Scientist: The target is a DUF2442 domain-containing protein from Spirosoma, possibly just one domain of it: MTSKHSFSLYFLAKLCKVLYANFLGDYRIDIHFSDGKQRIVDFEDAFSKLQGYYAQYRLPALFQKFTIDNGNLVWGEDWEIIYPTWDLYEGETG

The starting nanobody, numbered sequentially along its chain, is: DVQLVESGGGSVQAGGSLRLSCAASGKTFDIFFMGWFRQAPGKEREGVAAGLVLTGDLYYADSVKGRFTVSLDNAENTVYLQMNSLKPEDTALYYCAASTDGGAIRLRNREDYYWGQGTQVTVSS

Here is the predicted structure of the unmutated complex.
């Protein structure tokens, strides 16, 4: 699908990682990348689409319990939701 | 669409090693996540180790870090789990899982995973 963008995203994922991220309330997270870029990403639309077992992450208490692992944002002890650095860098939530 | 077949389980003494394999077949081009989960009797299924196919990023449960290594062979559509320094607490039915979410790997719906039938790992004292 996005093969020319896939190379750029792969390269970016190798060189740039989420360093830290701050929950801002609602479904917004302030994300700071290793290259100094900062982006506020709004996850409301993406998380509104979660179904079944994953719908629990729409609850504010669970939404804010994300972690950073491999420079990606991760929800859940079993990595139920992973947002890769390259999507976050472009502000892509799906 | 995708079938997963695990192998390599068995019985070993504590401190021993085992290597699990999971081969994927069918429409494997769309696989973006492969990994290992386990379930001991009376416990909930838990993640053990996994990888993102595109980037090779690897994830491990804290209880297995330093002892287990997950690796992906994209040419063979196979994920491996090398288990070293095994403990009785590692005794469980080990399942291979794969996700075929065709977009960026952002959300994984557990109900949409393909699962293997499991391979038993038993570690005696």
């Amino acid at each position: 699908m996005t093969s020319k963008h896939s190379f750029s995203l792969y390269f970016l994922a190798k060189l740039c990682k989420v360093l830290y991220a701050n929950f801002l309330g609602d479904y917004r997270i302030d994300i700071h990348f290793s290259d100094g870029k900062q982006r506020i990403v709004d996850f409301e639309d993406a998380f509104s689409k979660l179904q079944g077992y994953y719908a629990q992450y729409r609850l504010p208490a669970l939404f804010q319990k994300f972690t950073i692992d491999n420079g990606n944002l991760v929800w859940g002890e079993d990595w139920e939701i992973i947002y890769p650095t390259w999507d976050l860098y472009e502000g892509e939530t799906g | 669409d995708v079938q997963l077949v695990e192998s390599g389980g068995g019985s070993v003494q504590a401190g021993g090693s085992l290597r699990l394999s999971c081969a994927a077949s069918g429409k494997t081009f769309d696989i973006f996540f492969m990994g290992w989960f386990r379930q001991a009797p009376g416990k909930e299924r838990e993640g053990v180790a996994a990888g993102l196919v595109l980037t090779g990023d690897l994830y491990y449960a804290d209880s297995v870090k330093g002892r287990f290594t997950v690796s992906l062979d994209n040419a063979e559509n196979t994920v491996y789990l090398q288990m070293n320094s095994l403990k009785p607490e590692d005794t469980a039915l080990y399942y291979c899982a794969a996700s075929t979410d065709g977009g960026a790997i952002r959300l994984r719906n557990r109900e949409d995973y393909y699962w293997g039938q499991g391979t038993q790992v038993t570690v005696s004292s």

How does it sit?

Colleague: Mostly through CDR2. Its Leu54 and Thr55 rest on the target's helical Trp86, while its Tyr59 lies against target Asp69, Asn70, Trp79 and Ile82. CDR1 touches target Ile82, and CDR3 reaches target Tyr54. All structures and binding effects here are computed, and would need experiments to confirm them.

Scientist: What does Ala104→Pro in the nanobody's CDR3 do?

Colleague: Predicted binding is essentially unchanged. Alanine has no steady partner, whereas proline meets target Tyr83, and binder Asp57 gains a salt bridge to target Lys17. These additions bring no clear benefit, so the starting design remains the parent, our best so far.

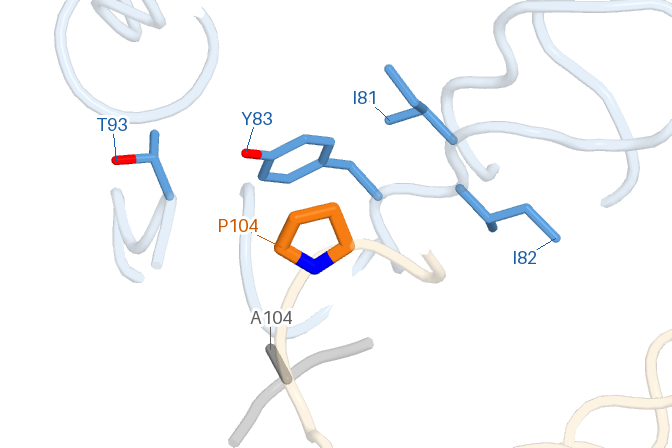
Ala104→Pro near target Tyr83, with the old binder overlaid on the new pose, the old side chain gray, the new one orange and target residues blue. In every panel, a dashed line is a polar contact in that particular model; the discussion ignores those that don't recur across predictions.

Scientist: And Asp57→Thr in CDR2?

Colleague: It is predicted to diminish binding greatly. Aspartate touches target Asn70 and hydrogen-bonds to target Asn72, while the variant cannot be placed reliably. A branched, neutral threonine may be a poor substitute for the carboxylate in this polar patch.

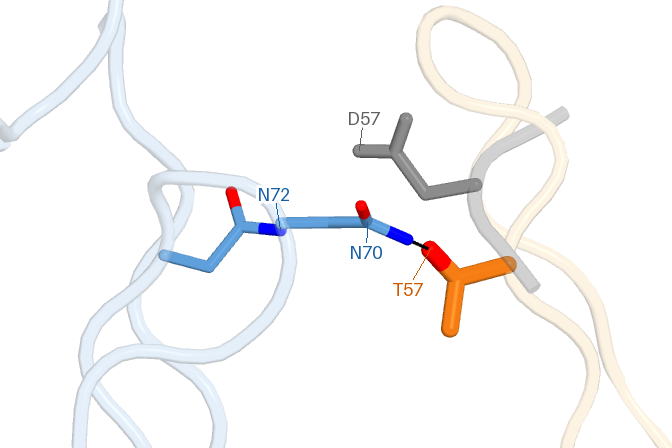
Asp57→Thr beside target Asn70 and Asn72.

Scientist: How about Leu107→Ile/Tyr113→Phe, both in CDR3?

Colleague: Predicted binding is greatly improved, and this becomes the parent. Leu107 only grazes target Ile81. In a shifted pose, Ile107 lies against target Trp79 and Glu80, pairs backbones with that glutamate, and makes a backbone hydrogen bond to target Tyr54. CDR2 also gains contacts with target Lys17, Val74 and Trp86, while position 113 loses its faint touch on target Trp79. Isoleucine favors extended backbones, which may suit pairing with a target strand, but neither edit is tested alone.

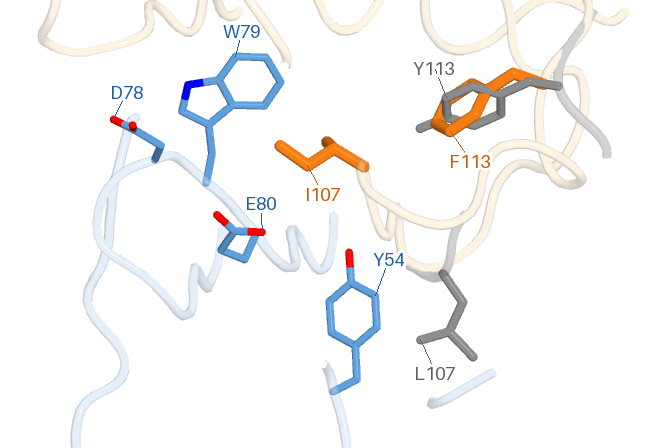
Leu107→Ile/Tyr113→Phe with target Tyr54, Trp79 and Glu80, the old binder overlaid on the new pose.

Scientist: What does Ala104→Pro do on this parent?

Colleague: This time it is predicted to boost binding, and it is carried forward. Alanine already touches target Tyr83; proline keeps that contact and adds target Gly94. Its ring may fill more space and stiffen the loop. The same edit evidently has a different value in a different setting.

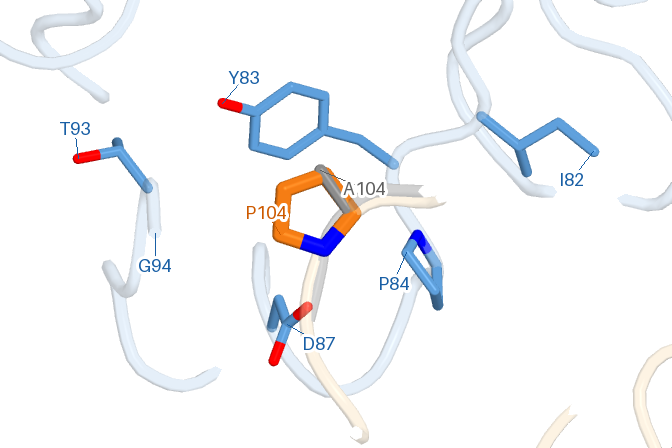
Ala104→Pro beside target Tyr83, Pro84 and Gly94.

Scientist: The next round combines Thr55→Ser/Ile107→Leu/Asn109→Pro, across CDR2 and CDR3. What happens?

Colleague: Predicted binding is sharply reduced, and the pose shifts. Ser55 keeps target Trp86 but loses target Ala13. Leu107 touches target Ile82 in place of isoleucine's packing and backbone hydrogen bonds, while Pro109 still meets target Tyr54. This fits a preference for isoleucine at 107, though the other edits could share the blame.

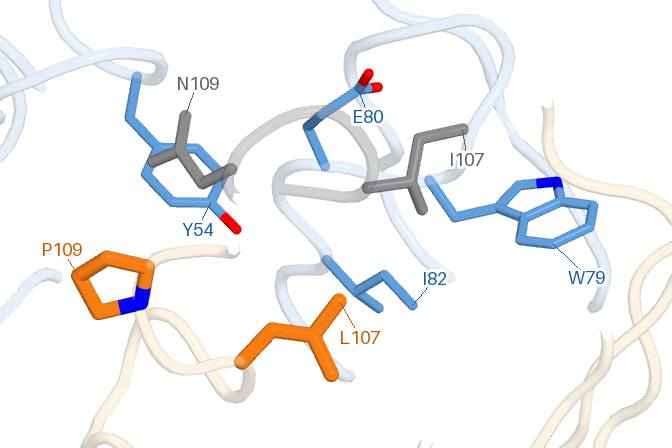
Ile107→Leu/Asn109→Pro with target Tyr54, Glu80 and Ile82, the old binder overlaid on the new pose.

Scientist: What about Phe33→Leu/Thr100→Asn, in CDR1 and CDR3?

Colleague: The pair is predicted to diminish binding substantially. Position 33 trades a glancing contact with target Trp79 for one with target Ile82, and position 100 has no stable partner either way. The nanobody shifts, gaining contacts at target Pro84 and Asp78 but losing others at target Leu9, Trp86 and Asn70. The original residues may support the loops' shape.

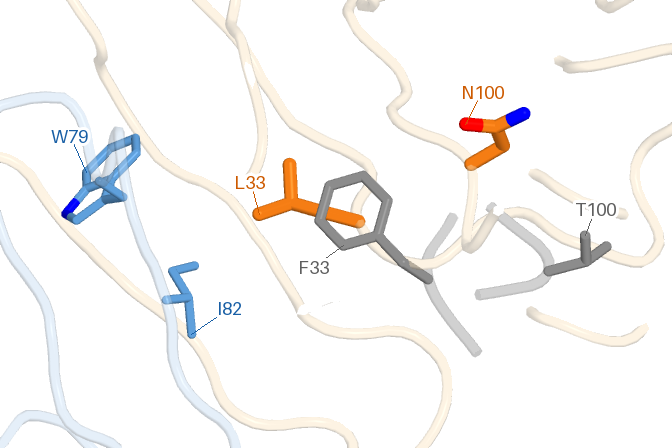
Phe33→Leu/Thr100→Asn with target Trp79 and Ile82.

Scientist: And Thr55→Ala/Pro104→Glu/Arg108→Phe?

Colleague: Predicted binding is greatly reduced. In CDR3, Arg108 lies against target Tyr53 and Tyr54 and forms a salt bridge with target Glu80. Phenylalanine keeps only the backbone hydrogen bond to target Tyr54, and leans on target Ile82 in a shifted pose. Glu104 gives up proline's packing, and Ala55 loses target Ala13 while gaining a backbone bond to target Lys14. Any of these losses could matter.

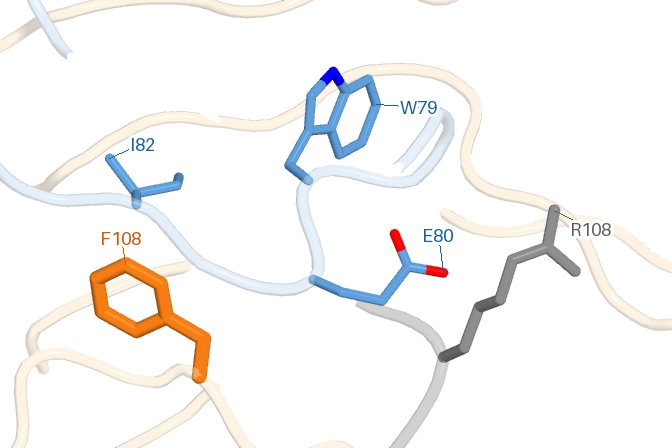
Arg108→Phe with target Trp79, Glu80 and Ile82, the old binder overlaid on the new pose.

Scientist: How does Arg106→Leu in CDR3 fare?

Colleague: Predicted binding is about the same, so the parent stays. Both side chains rest against target Tyr54 and Ile81. That suggests this arginine contributes through its hydrocarbon stem more than its charge.

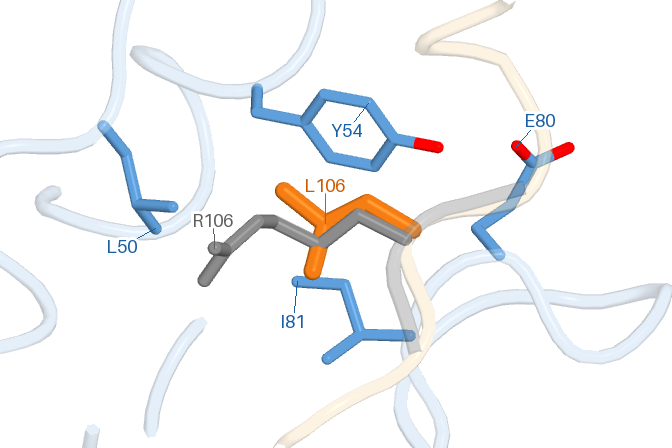
Arg106→Leu beside target Tyr54 and Ile81.

Scientist: What comes of Leu52→Met/Arg108→Gly?

Colleague: A large reduction in predicted binding. In CDR2, methionine keeps leucine's contact with target Trp86. Glycine retains the backbone bond to target Tyr54, but has no side chain to cover the target's tyrosines or pair with its Glu80. Losing arginine is a plausible cause, although it is not isolated and contacts with target Leu9 and Ala13 also disappear.

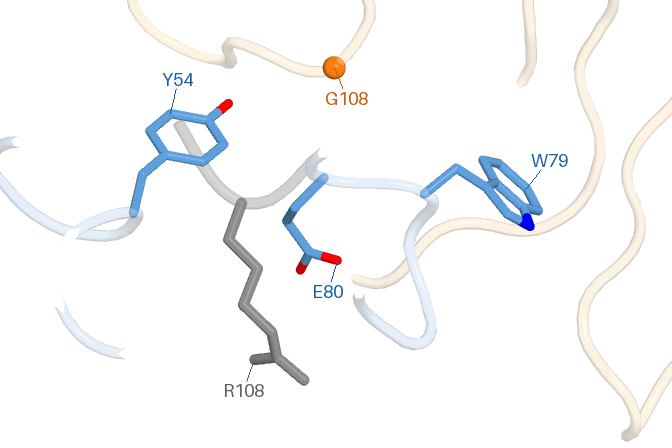
Arg108→Gly with target Tyr54, Trp79 and Glu80, the old binder overlaid on the new pose.

Scientist: And the round with Leu52→Glu/Tyr59→Gly/Ile107→Trp?

Colleague: It is predicted to diminish binding severely, and no dependable pose emerges. Judging from the parent, it puts a charge beside target Trp86 and a bulky ring where Ile107 meets the target's strand. It also removes Tyr59's broad packing and its hydrogen bonds to target Asp69 and Asn72. Each could be costly.

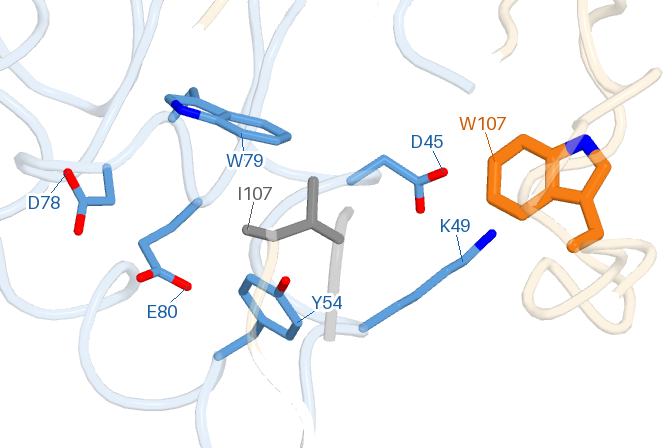
Ile107→Trp with target Tyr54, Trp79 and Glu80, the variant overlaid on the parent's pose.

Scientist: What about Leu52→Asn/Leu58→Phe/Arg106→Ile?

Colleague: Predicted binding is again greatly reduced, with the placement too uncertain to read new contacts. Polar asparagine may suit target Trp86 less well than leucine does. However, CDR2's Leu58 supplies a backbone bond to target Asn70, and Arg106 lies on target Tyr54 and Ile81, so altered shapes there could contribute.

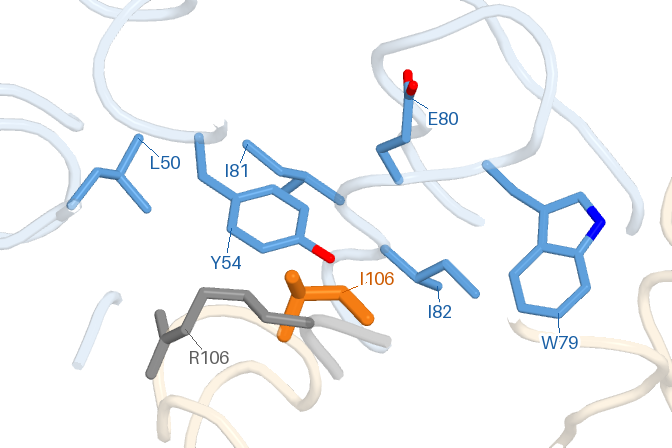
Arg106→Ile among target Leu50, Tyr54 and Ile81.

Scientist: What does Asn109→Arg do alone?

Colleague: It is predicted to diminish binding greatly. Either residue touches target Tyr54, but the pose moves. Binder Phe32, Leu52 and Thr55 lose their packing on target Leu9, Trp86 and Ala13, respectively, while backbone bonds form to target Asp78 and Lys14. The longer, charged side chain may be hard to accommodate without disturbing distant contacts.

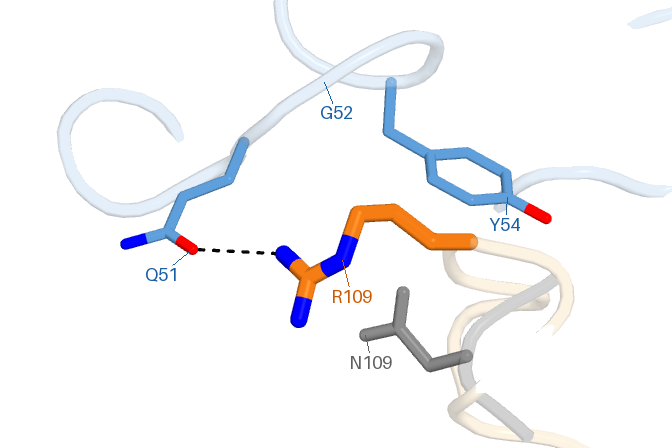
Asn109→Arg near target Gln51, Gly52 and Tyr54.

Scientist: How about Phe32→His/Arg106→Leu?

Colleague: Predicted binding is roughly unchanged, and the parent stays. In CDR1, histidine loses phenylalanine's contact with target Leu9, while Leu106 keeps target Tyr54 and Ile81. Binder Asp62 also no longer sits close to target Glu77, which may ease repulsion between like charges.

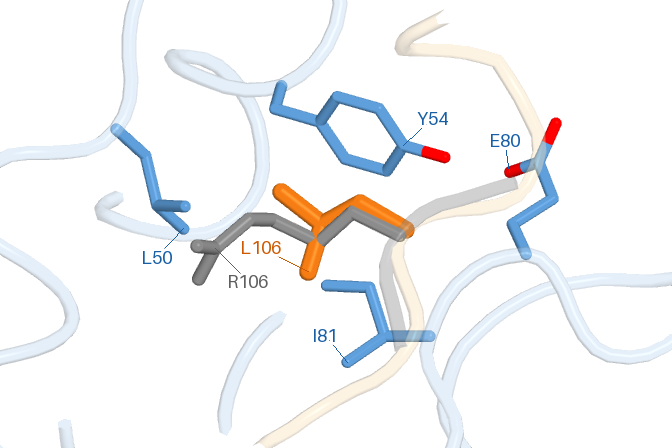
Arg106→Leu with target Leu50, Tyr54 and Ile81.

Scientist: And Leu52→Asp/Gly103→Asp/Arg106→Lys?

Colleague: Predicted binding is strongly reduced, and there is no trustworthy pose. Asp52 replaces a nonpolar contact on target Trp86 with a charge. CDR3's Gly103 skims target Pro84 and Asp87, so aspartate there might crowd the former or repel the latter. Whether Lys106 preserves arginine's packing is unknown.

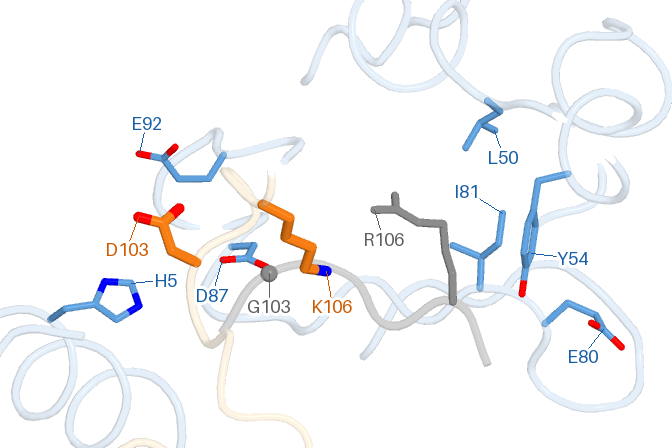
Gly103→Asp/Arg106→Lys with target Tyr54, Ile81 and Asp87, the variant overlaid on the parent's pose.

Scientist: What happens with Phe32→His by itself?

Colleague: Predicted binding is reduced. The smaller, more polar ring loses target Leu9, suggesting that this hydrophobic contact is useful. Binder Asp62 separates from target Glu77 here too, so the contacts don't explain why the edit is tolerated alongside Arg106→Leu.

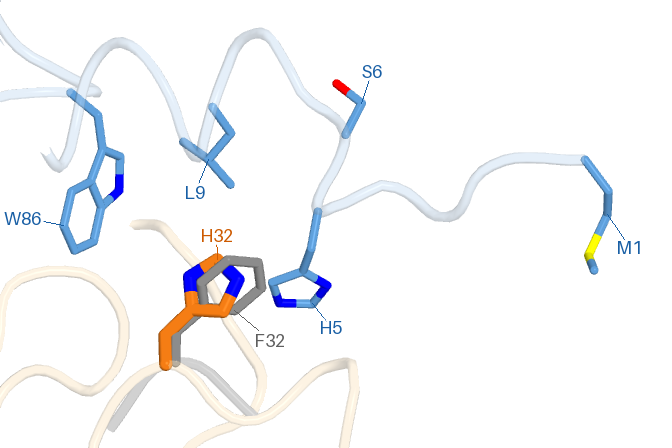
Phe32→His near target His5, Leu9 and Trp86.

Scientist: What about Asp30→Ser/Ser99→His/Gly102→Ser, in CDR1 and CDR3?

Colleague: Together they are predicted to boost binding, and all are kept. Positions 30 and 99 have no lasting target contact before or after, and Ser102 keeps glycine's backbone bond to target Trp86. The new packing comes from binder Phe33, against target Trp79 and Ile82. The edits may act indirectly by adjusting the loops, but none can be credited individually.

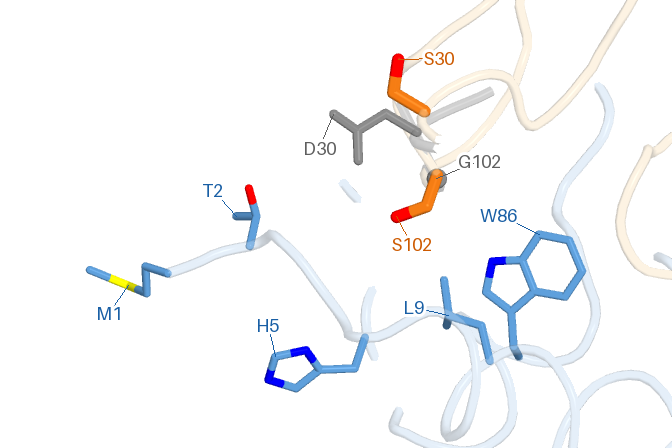
Asp30→Ser/Gly102→Ser with target His5, Leu9 and Trp86.

Scientist: Which design is best overall?

Colleague: That one, with predicted binding greatly improved over the start and a confidently modelled interface. It carries Asp30→Ser/Ser99→His/Gly102→Ser/Ala104→Pro/Leu107→Ile/Tyr113→Phe.

Its sequence is: DVQLVESGGGSVQAGGSLRLSCAASGKTFSIFFMGWFRQAPGKEREGVAAGLVLTGDLYYADSVKGRFTVSLDNAENTVYLQMNSLKPEDTALYYCAAHTDSGPIRIRNREDFYWGQGTQVTVSS

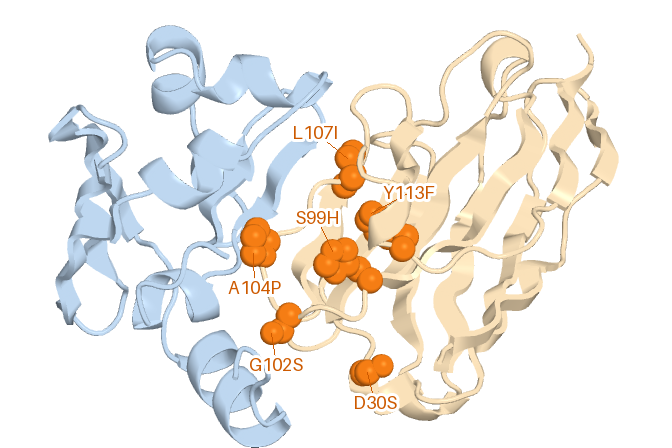
The whole final complex, with the target pale blue, the binder pale orange and side chains that differ from the start as orange spheres.

Scientist: So what does this target want from a binder?

Colleague: The predictions favor a CDR3 that pairs backbones with the target's strand, binder Ile105 with target Ile82 and binder Ile107 with target Glu80. In that arrangement they favor proline at 104, against target Tyr83 and Gly94, and appear to favor arginine at 108, which both covers the target's tyrosines and pairs with its Glu80. Position 106 accepts arginine or leucine, apparently for their nonpolar surface.

Elsewhere in the binder, they favor aspartate at 57 facing target Lys17 and Asn72, tyrosine at 59 spanning the target's strands, and phenylalanines at 32 and 33. Nonpolar Leu52 and Leu54 cover target Trp86.

They argue against threonine at 57, arginine at 109, and histidine at 32 on its own. Polar or acidic residues at 52 and replacements of Phe33, Tyr59, Ile107 or Arg108 also look unfavorable, though that evidence comes only from combined edits.